Biochemist: The target is MraZ, a transcriptional regulator from Planctomycetota. What is the site like?

Structural biologist: It combines largely hydrophobic strand and helix surfaces with loops bearing acidic residues. All structures and outcomes here are computed predictions for that interface, not measurements.

Biochemist: The target sequence is: MAESRNRLSGNHSQVVDQKHRVVIPARFREVLGDHVKVGVYPLDNFFILTVCSPAIYAERMEALEKRADSDPKLDAIITLLDATTQELDLDDQGRITLTADLKGQAGIERDVVVIGRGNHLQIWTQGRWEDFQKKAFETPGGMRESIFRRSQ

The starting design, a two-helix minibinder, is: SNMSPEELAAFLFAALLKVSKKEWEQRQKVKKDPSPENKRELAALESEKNYLFKQFRKVKKKI

Here is the predicted structure of the unmutated complex.
């Protein structure tokens, strides 16, 4: 029960302002806190941003480090994830300031959608989110299956 | 190839970050100066990005 209450969900259209700031909705801030890890996640043809608490990021990386003890090929992936993940602070209005790297890597300009997704947020460009919704509406298995093909 | 799927995925991920940022930068140039030369460069970067994402998806299946 407490775990299902902590699941982040919903979507919120936001604007990245001229100082590169995006508002994190208040209900998400309550779960994430004032300090977040922001990284990139690859979809079919582009990256999106992921936002999680430092505690969740540490848990994910610790799990990956334990796998790397018996599979040192994962060291390159771990280094890349750490190197490309930024720690950002929310200001007193609940905004994070995106770096030029994060914006460029995820193709972010002005219009974005902030999406609750379990224990983290995703930030998509508005256009990519609209395209995703259109394809998901047309056929439940079409675009999603191509994205999550390895789910077996 | 001599690379494991995990090593190749890391290599492709890094390449994708670079080309994605270059594509975004070129898109800003096209907004300021929509010359045919700038548009051709944008199209080339889009094609390179799409190709690399395709290779990345293939490698991820092996992990």

Take the binder mutations A to M at position 10, F to W at 13 and I to E at 63. Stronger, weaker or unchanged?

Structural biologist: Much weaker, by prediction. On the first helix, M10 trades the target's I77 for L80, and W13 trades V40 for L81. The binder's E6 also loses packing, while terminal position 63 has no steady contact. The larger side chains may crowd this hydrophobic patch.

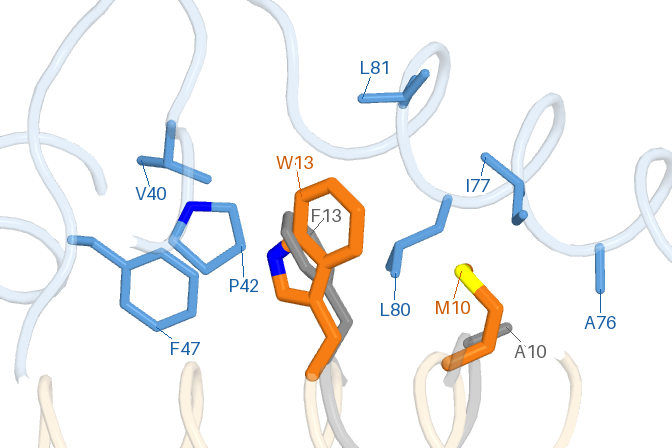
F to W at 13 and A to M at 10 near target V40, F47 and L80, with old side chains gray, new ones orange and target residues blue. Each close-up shows one of several predicted models, with close polar atoms joined by dashes; the text counts only contacts that most of the models share.

Biochemist: What does F to Y at position 56 do to affinity?

Structural biologist: Predicted affinity holds steady. Either ring on the second helix rests against the target's P42, so the hydroxyl seems to add nothing. The start remains our reference, the best design so far.

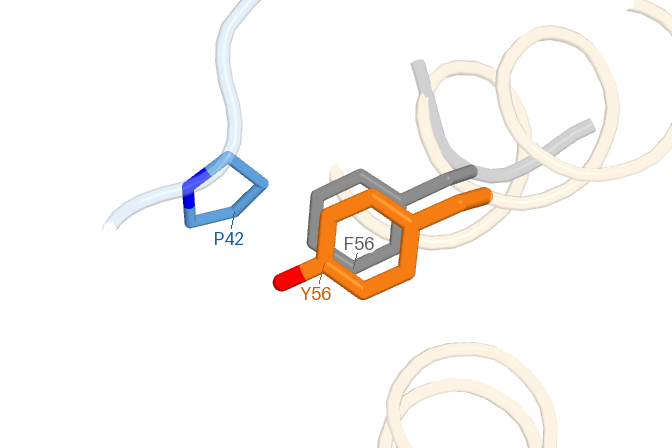
F to Y at 56 beside target P42.

Biochemist: Is E to Q at position 7, with K to Y at 31, worth pursuing?

Structural biologist: Yes, it is predicted to bind better and becomes the reference. The contacts don't explain why: position 7 gives up a glancing touch on the target's K73, and position 31 loses its salt bridge to the target's E109.

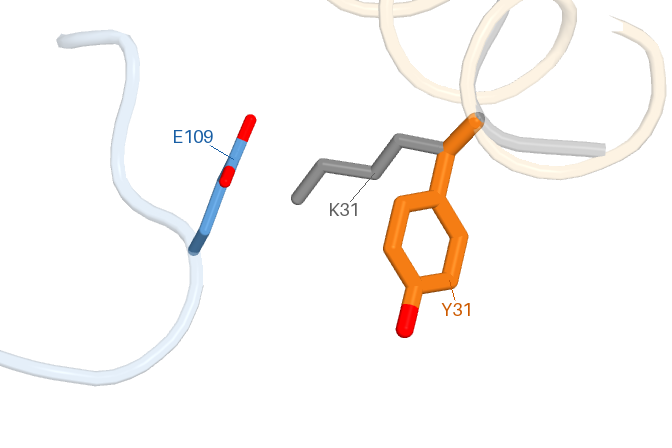
K to Y at 31 near target E109.

Biochemist: What's the verdict on E to I at position 41 with F to M at 53?

Structural biologist: Unfavourable, with far weaker predicted binding. Position 41 makes no steady contact either way. The binder's F53 lies against target residues D44 through F47, and methionine loses F47, suggesting that a flexible chain replaces the flat ring poorly.

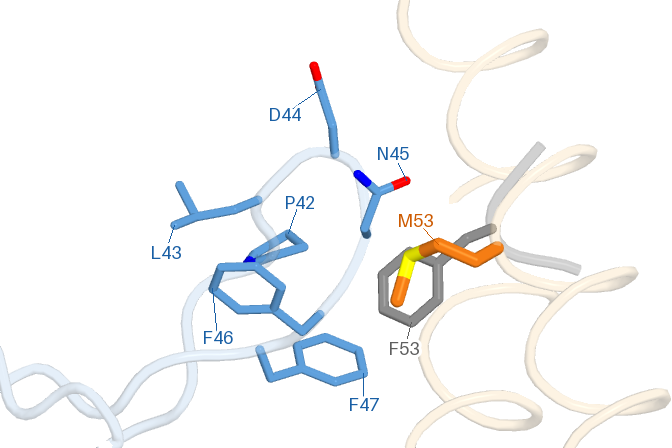
F to M at 53 beside target residues P42 through F47.

Biochemist: Does K to S at position 21, with F to Y at 53, strengthen binding?

Structural biologist: No, predicted binding falls sharply, and the binder can't be placed reliably. Serine cannot keep the salt bridge from binder K21 to target D101, and tyrosine adds a hydroxyl that may not fit. Either could be responsible.

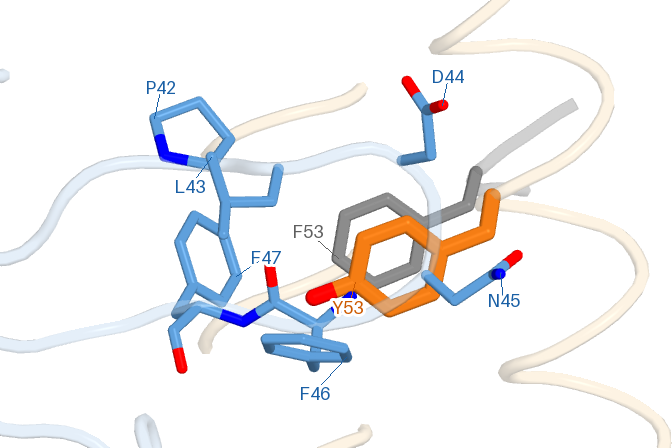
F to Y at 53 with target N45, F46 and F47.

Biochemist: Tell me plainly whether this helps or harms: F to V at position 13, L to I at 17 and K to L at 60.

Structural biologist: It harms predicted binding badly, leaving the docking uncertain. In the reference, binder F13 and L17 share the target's V40 and F47, while position 60 only grazes its P42. Shorter or differently branched side chains may leave gaps there.

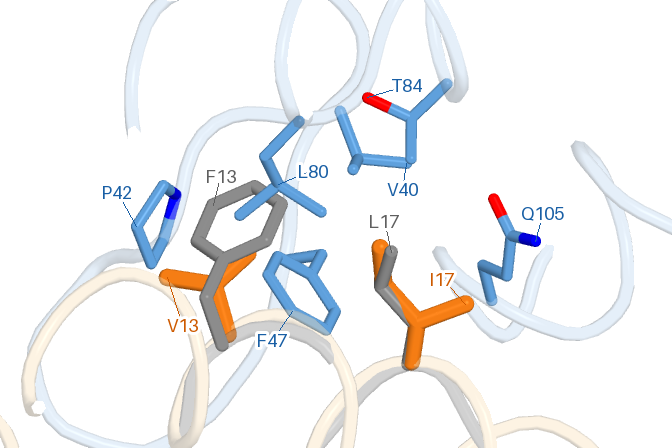
L to I at 17 and F to V at 13 near target V40 and F47.

Biochemist: How would you sort L to F at position 16, F to Y at 56 and R to I at 57?

Structural biologist: As a much weaker predicted binder, with no dependable arrangement. Tyrosine 56 is tolerated alone, so suspicion falls on added bulk against the target's F47, or on losing the hydrogen bonds from binder R57 to target D44 and N45.

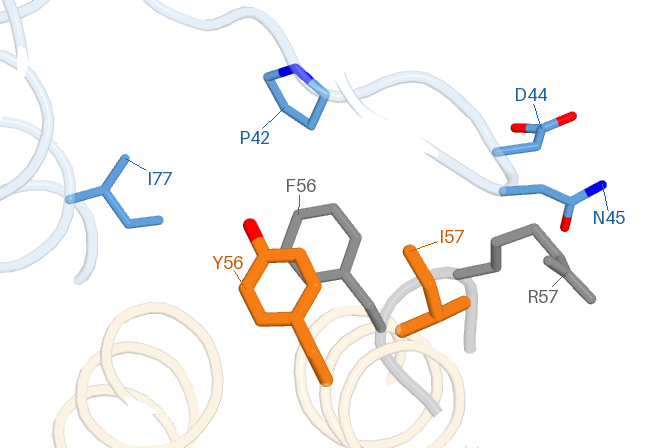
R to I at 57 and F to Y at 56 near target P42, D44 and N45.

Biochemist: What happens to affinity with F to H at position 13, F to I at 56 and R to G at 57?

Structural biologist: Predicted affinity drops steeply, and the complex is poorly defined. Histidine brings polarity to a hydrophobic patch, isoleucine removes the ring beside the target's P42, and glycine both forfeits side-chain bonds and may loosen the helix.

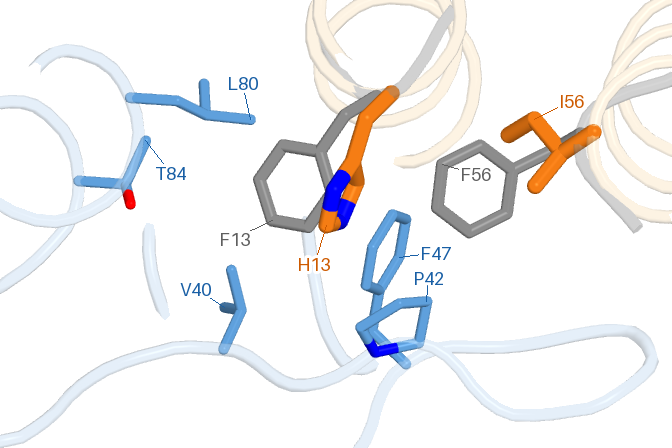
F to H at 13 and F to I at 56 near target P42, F47 and L80.

Biochemist: Is there promise in S to D at position 4, L to F at 17 and F to N at 53?

Structural biologist: No, modelled binding is far worse, without a trustworthy placement. Aspartate might suit the target's nearby K73, but phenylalanine could overfill leucine's space, and asparagine offers little of the lost ring's surface.

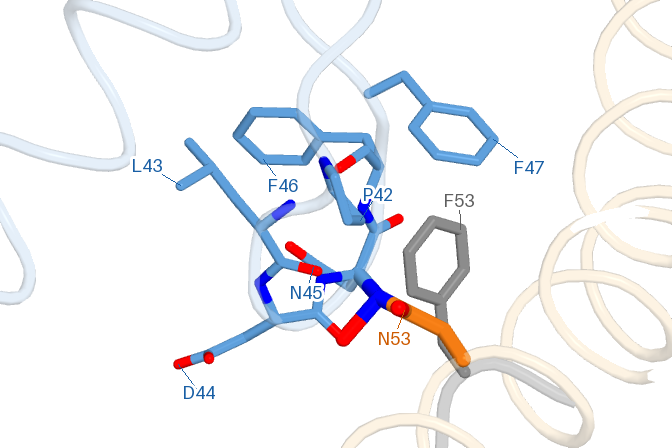
F to N at 53 beside target residues P42 through F47.

Biochemist: And the verdict on L to F at position 17 with F to R at 53?

Structural biologist: Strongly unfavourable by prediction, again with uncertain docking. Arginine might have suited the target's D44, but it puts charge beside its F46 and F47. The accompanying mutation prevents assigning blame.

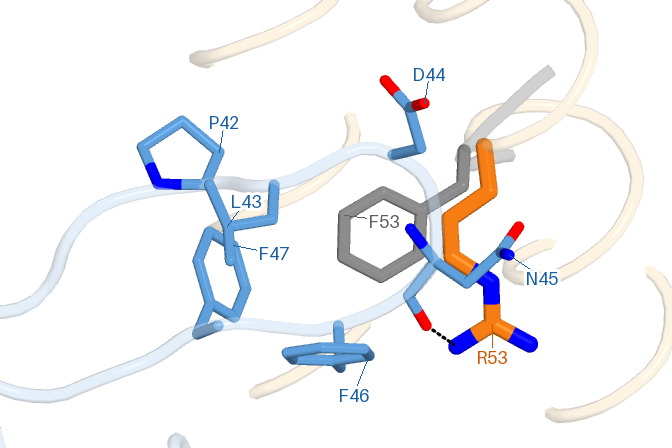
F to R at 53 with target D44, F46 and F47.

Biochemist: Does E to Y at position 6 strengthen binding?

Structural biologist: No, predicted binding stays about the same. Tyrosine removes a negative charge near the target's D71, keeps packing on its K73, L74 and I77, and hydrogen-bonds to its R67. That appealing chemistry yields no clear gain, so the reference stands.

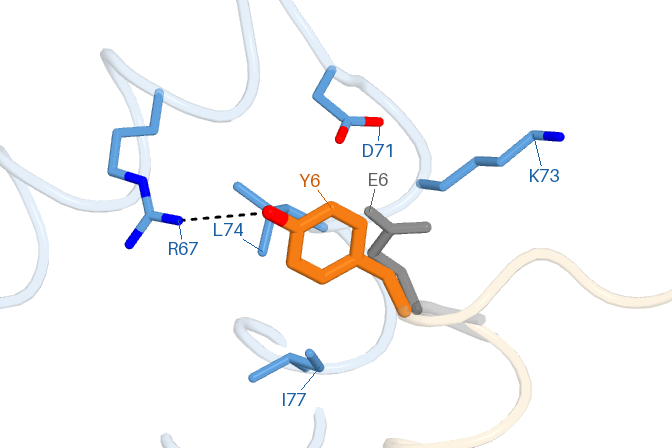
E to Y at 6 among target R67, D71 and K73.

Biochemist: Does S to A at position 4, with F to H at 53, help or harm?

Structural biologist: It does heavy predicted harm, and no convincing complex emerges. Alanine drops a hydroxyl near the target's K73. Histidine keeps a ring at 53, but perhaps one too small and polar for the target's phenylalanines.

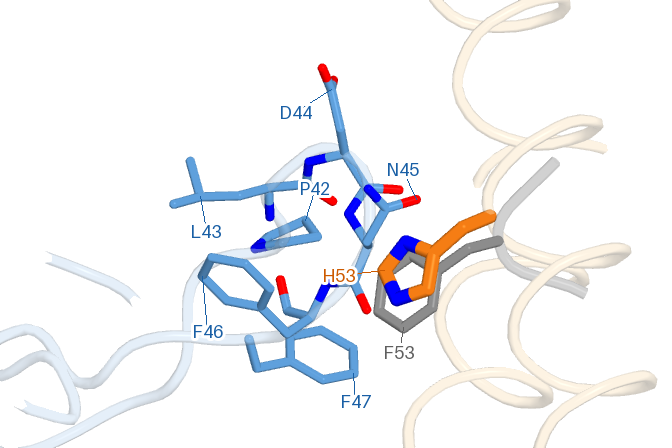
F to H at 53 near target F46 and F47.

Biochemist: Is R to W at position 57 stronger, weaker or unchanged?

Structural biologist: Stronger, by prediction, making it the new reference. Tryptophan keeps a hydrogen bond to the target's D44 backbone and adds packing on its P42 and L43. Arginine's bond to target N45 goes, but binder K49 and N50 now bond there. The indole probably succeeds by combining a donor with a broad hydrophobic face.

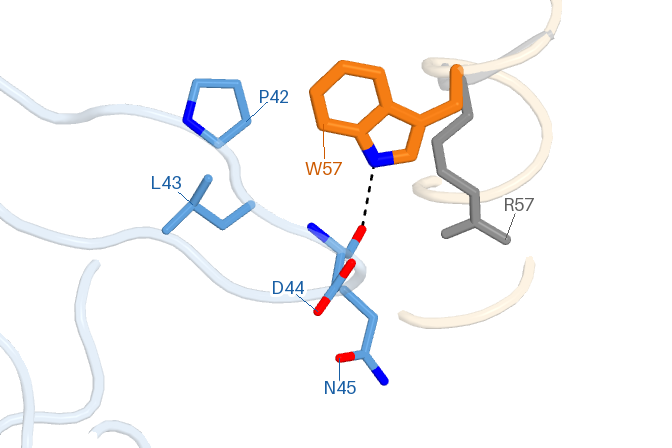
R to W at 57 beside target P42, L43, D44 and N45.

Biochemist: What does E to V at position 6 do to affinity?

Structural biologist: Nothing meaningful is predicted. Valine removes the like-charge pairing with the target's D71 and touches its L74 instead of I77. This position seems permissive.

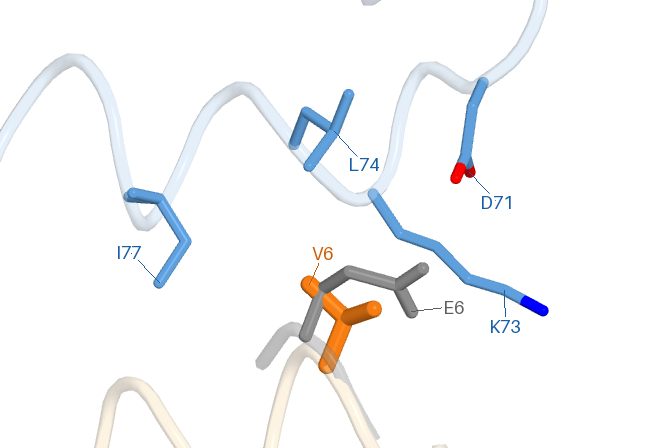
E to V at 6 near target D71, L74 and I77.

Biochemist: Is F to R at position 56 worth pursuing?

Structural biologist: No, it is predicted to bind far worse. Arginine still touches the target's P42, but the binder's first helix loses contacts with target I77, T84 and E109. Since tyrosine is tolerated, an aromatic ring here may help seat the whole binder.

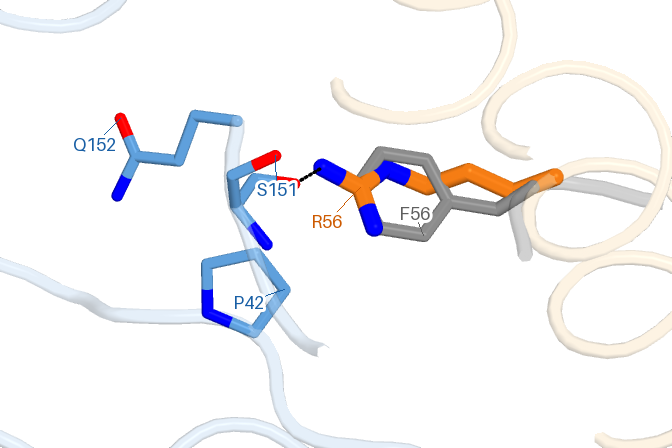
F to R at 56 with target P42, S151 and Q152.

Biochemist: What's the verdict on S to N at position 4, E to Y at 6 and L to A at 16?

Structural biologist: Favourable: predicted binding improves, and all three enter the reference. Binder N4 still touches target K73, and A16 still meets target F47. Y6 hydrogen-bonds to the target's D71 and adds packing on its L74. That mutation alone is neutral in an earlier reference, so the credit belongs to the combination.

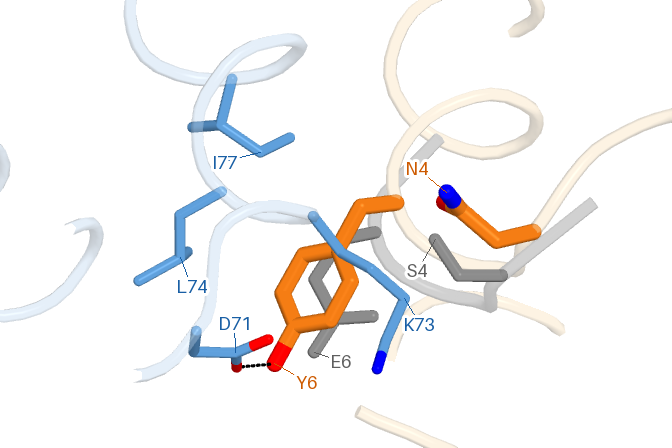
E to Y at 6 and S to N at 4 near target D71, K73 and L74.

Biochemist: Does N to I at position 4 strengthen binding?

Structural biologist: No, modelled binding gets weaker. This loop residue loses the target's K73, and binder A10 loses target L80. A small polar side chain may better suit the approach to the first helix.

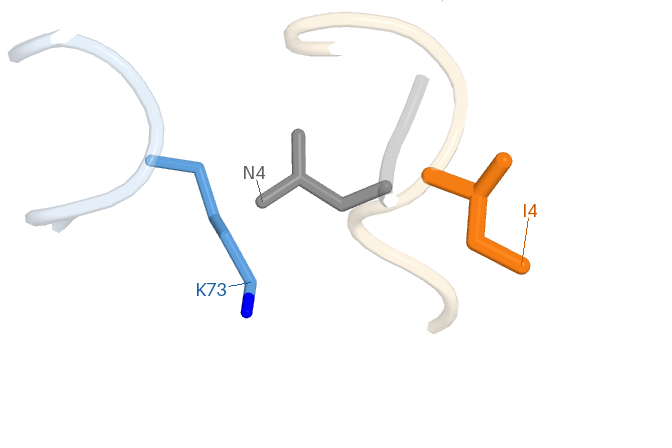
N to I at 4 near target K73.

Biochemist: Plainly, does L to P at position 17 help or harm?

Structural biologist: It harms predicted binding greatly. Proline keeps the target's F47 and Q105 but loses its V40 and T84. Lacking a backbone NH, it probably also distorts the helix, consistent with binder Y6 and Y31 losing hydrogen bonds on either side.

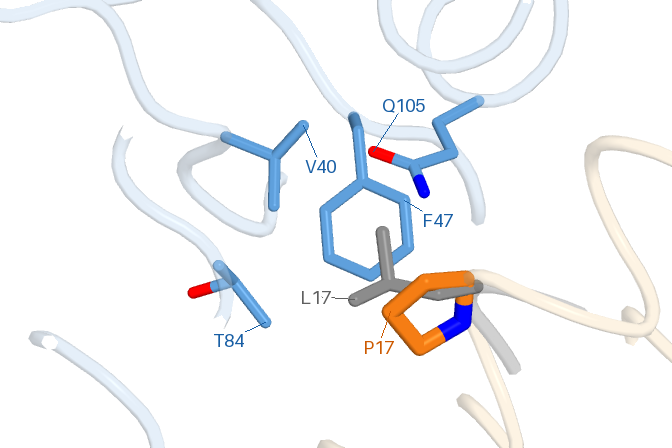
L to P at 17 among target V40, F47, T84 and Q105.

Biochemist: How would you sort S to N at position 20?

Structural biologist: Much weaker, by prediction. Asparagine gains hydrogen bonds to the target's G104 and Q105 backbone and touches its F47. However, binder W24 loses its bond to the target's I108 backbone, and Y31 loses the contact it has by now formed with target E109. The larger residue may displace the helix.

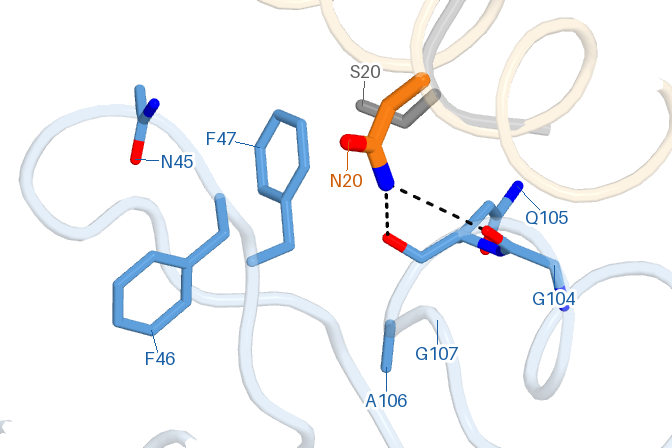
S to N at 20 near target F47, G104 and Q105.

Biochemist: Which design comes out best overall?

Structural biologist: The one carrying N4, Y6, Q7, A16, Y31 and W57. It has a confidently modelled interface and far better predicted binding than the start: SNMNPYQLAAFLFAAALKVSKKEWEQRQKVYKDPSPENKRELAALESEKNYLFKQFWKVKKKI

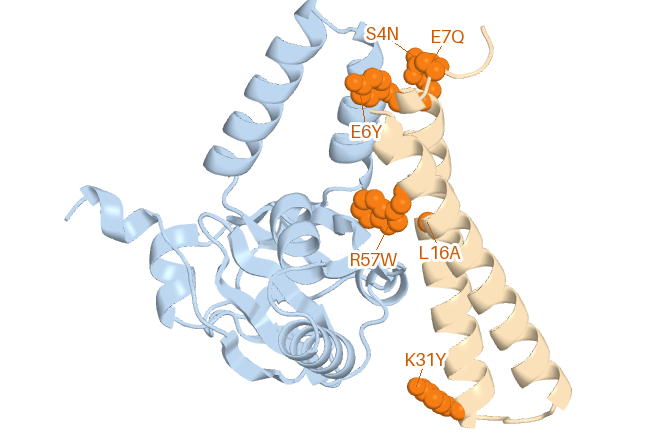
The final complex, with target pale blue, binder pale orange and changed side chains as orange spheres.

Biochemist: So what does this target want from a binder?

Structural biologist: The predictions favor a hydrophobic core of binder F13, L17 and F53 around target F47, although only position 17 is mutated alone. They favor an aromatic at 56 against target P42, and tryptophan at 57 for both packing and a backbone hydrogen bond. Position 4 prefers a small polar residue, position 20 does better with serine than asparagine, and position 6 accepts variety.

Binder K21, W24, Q28 and Y31 supply polar contacts along the target's D101 to E109 stretch and seem worth keeping. Avoid proline at 17, arginine at 56, reshaping the core, and new hydrogen bonds that cost established ones.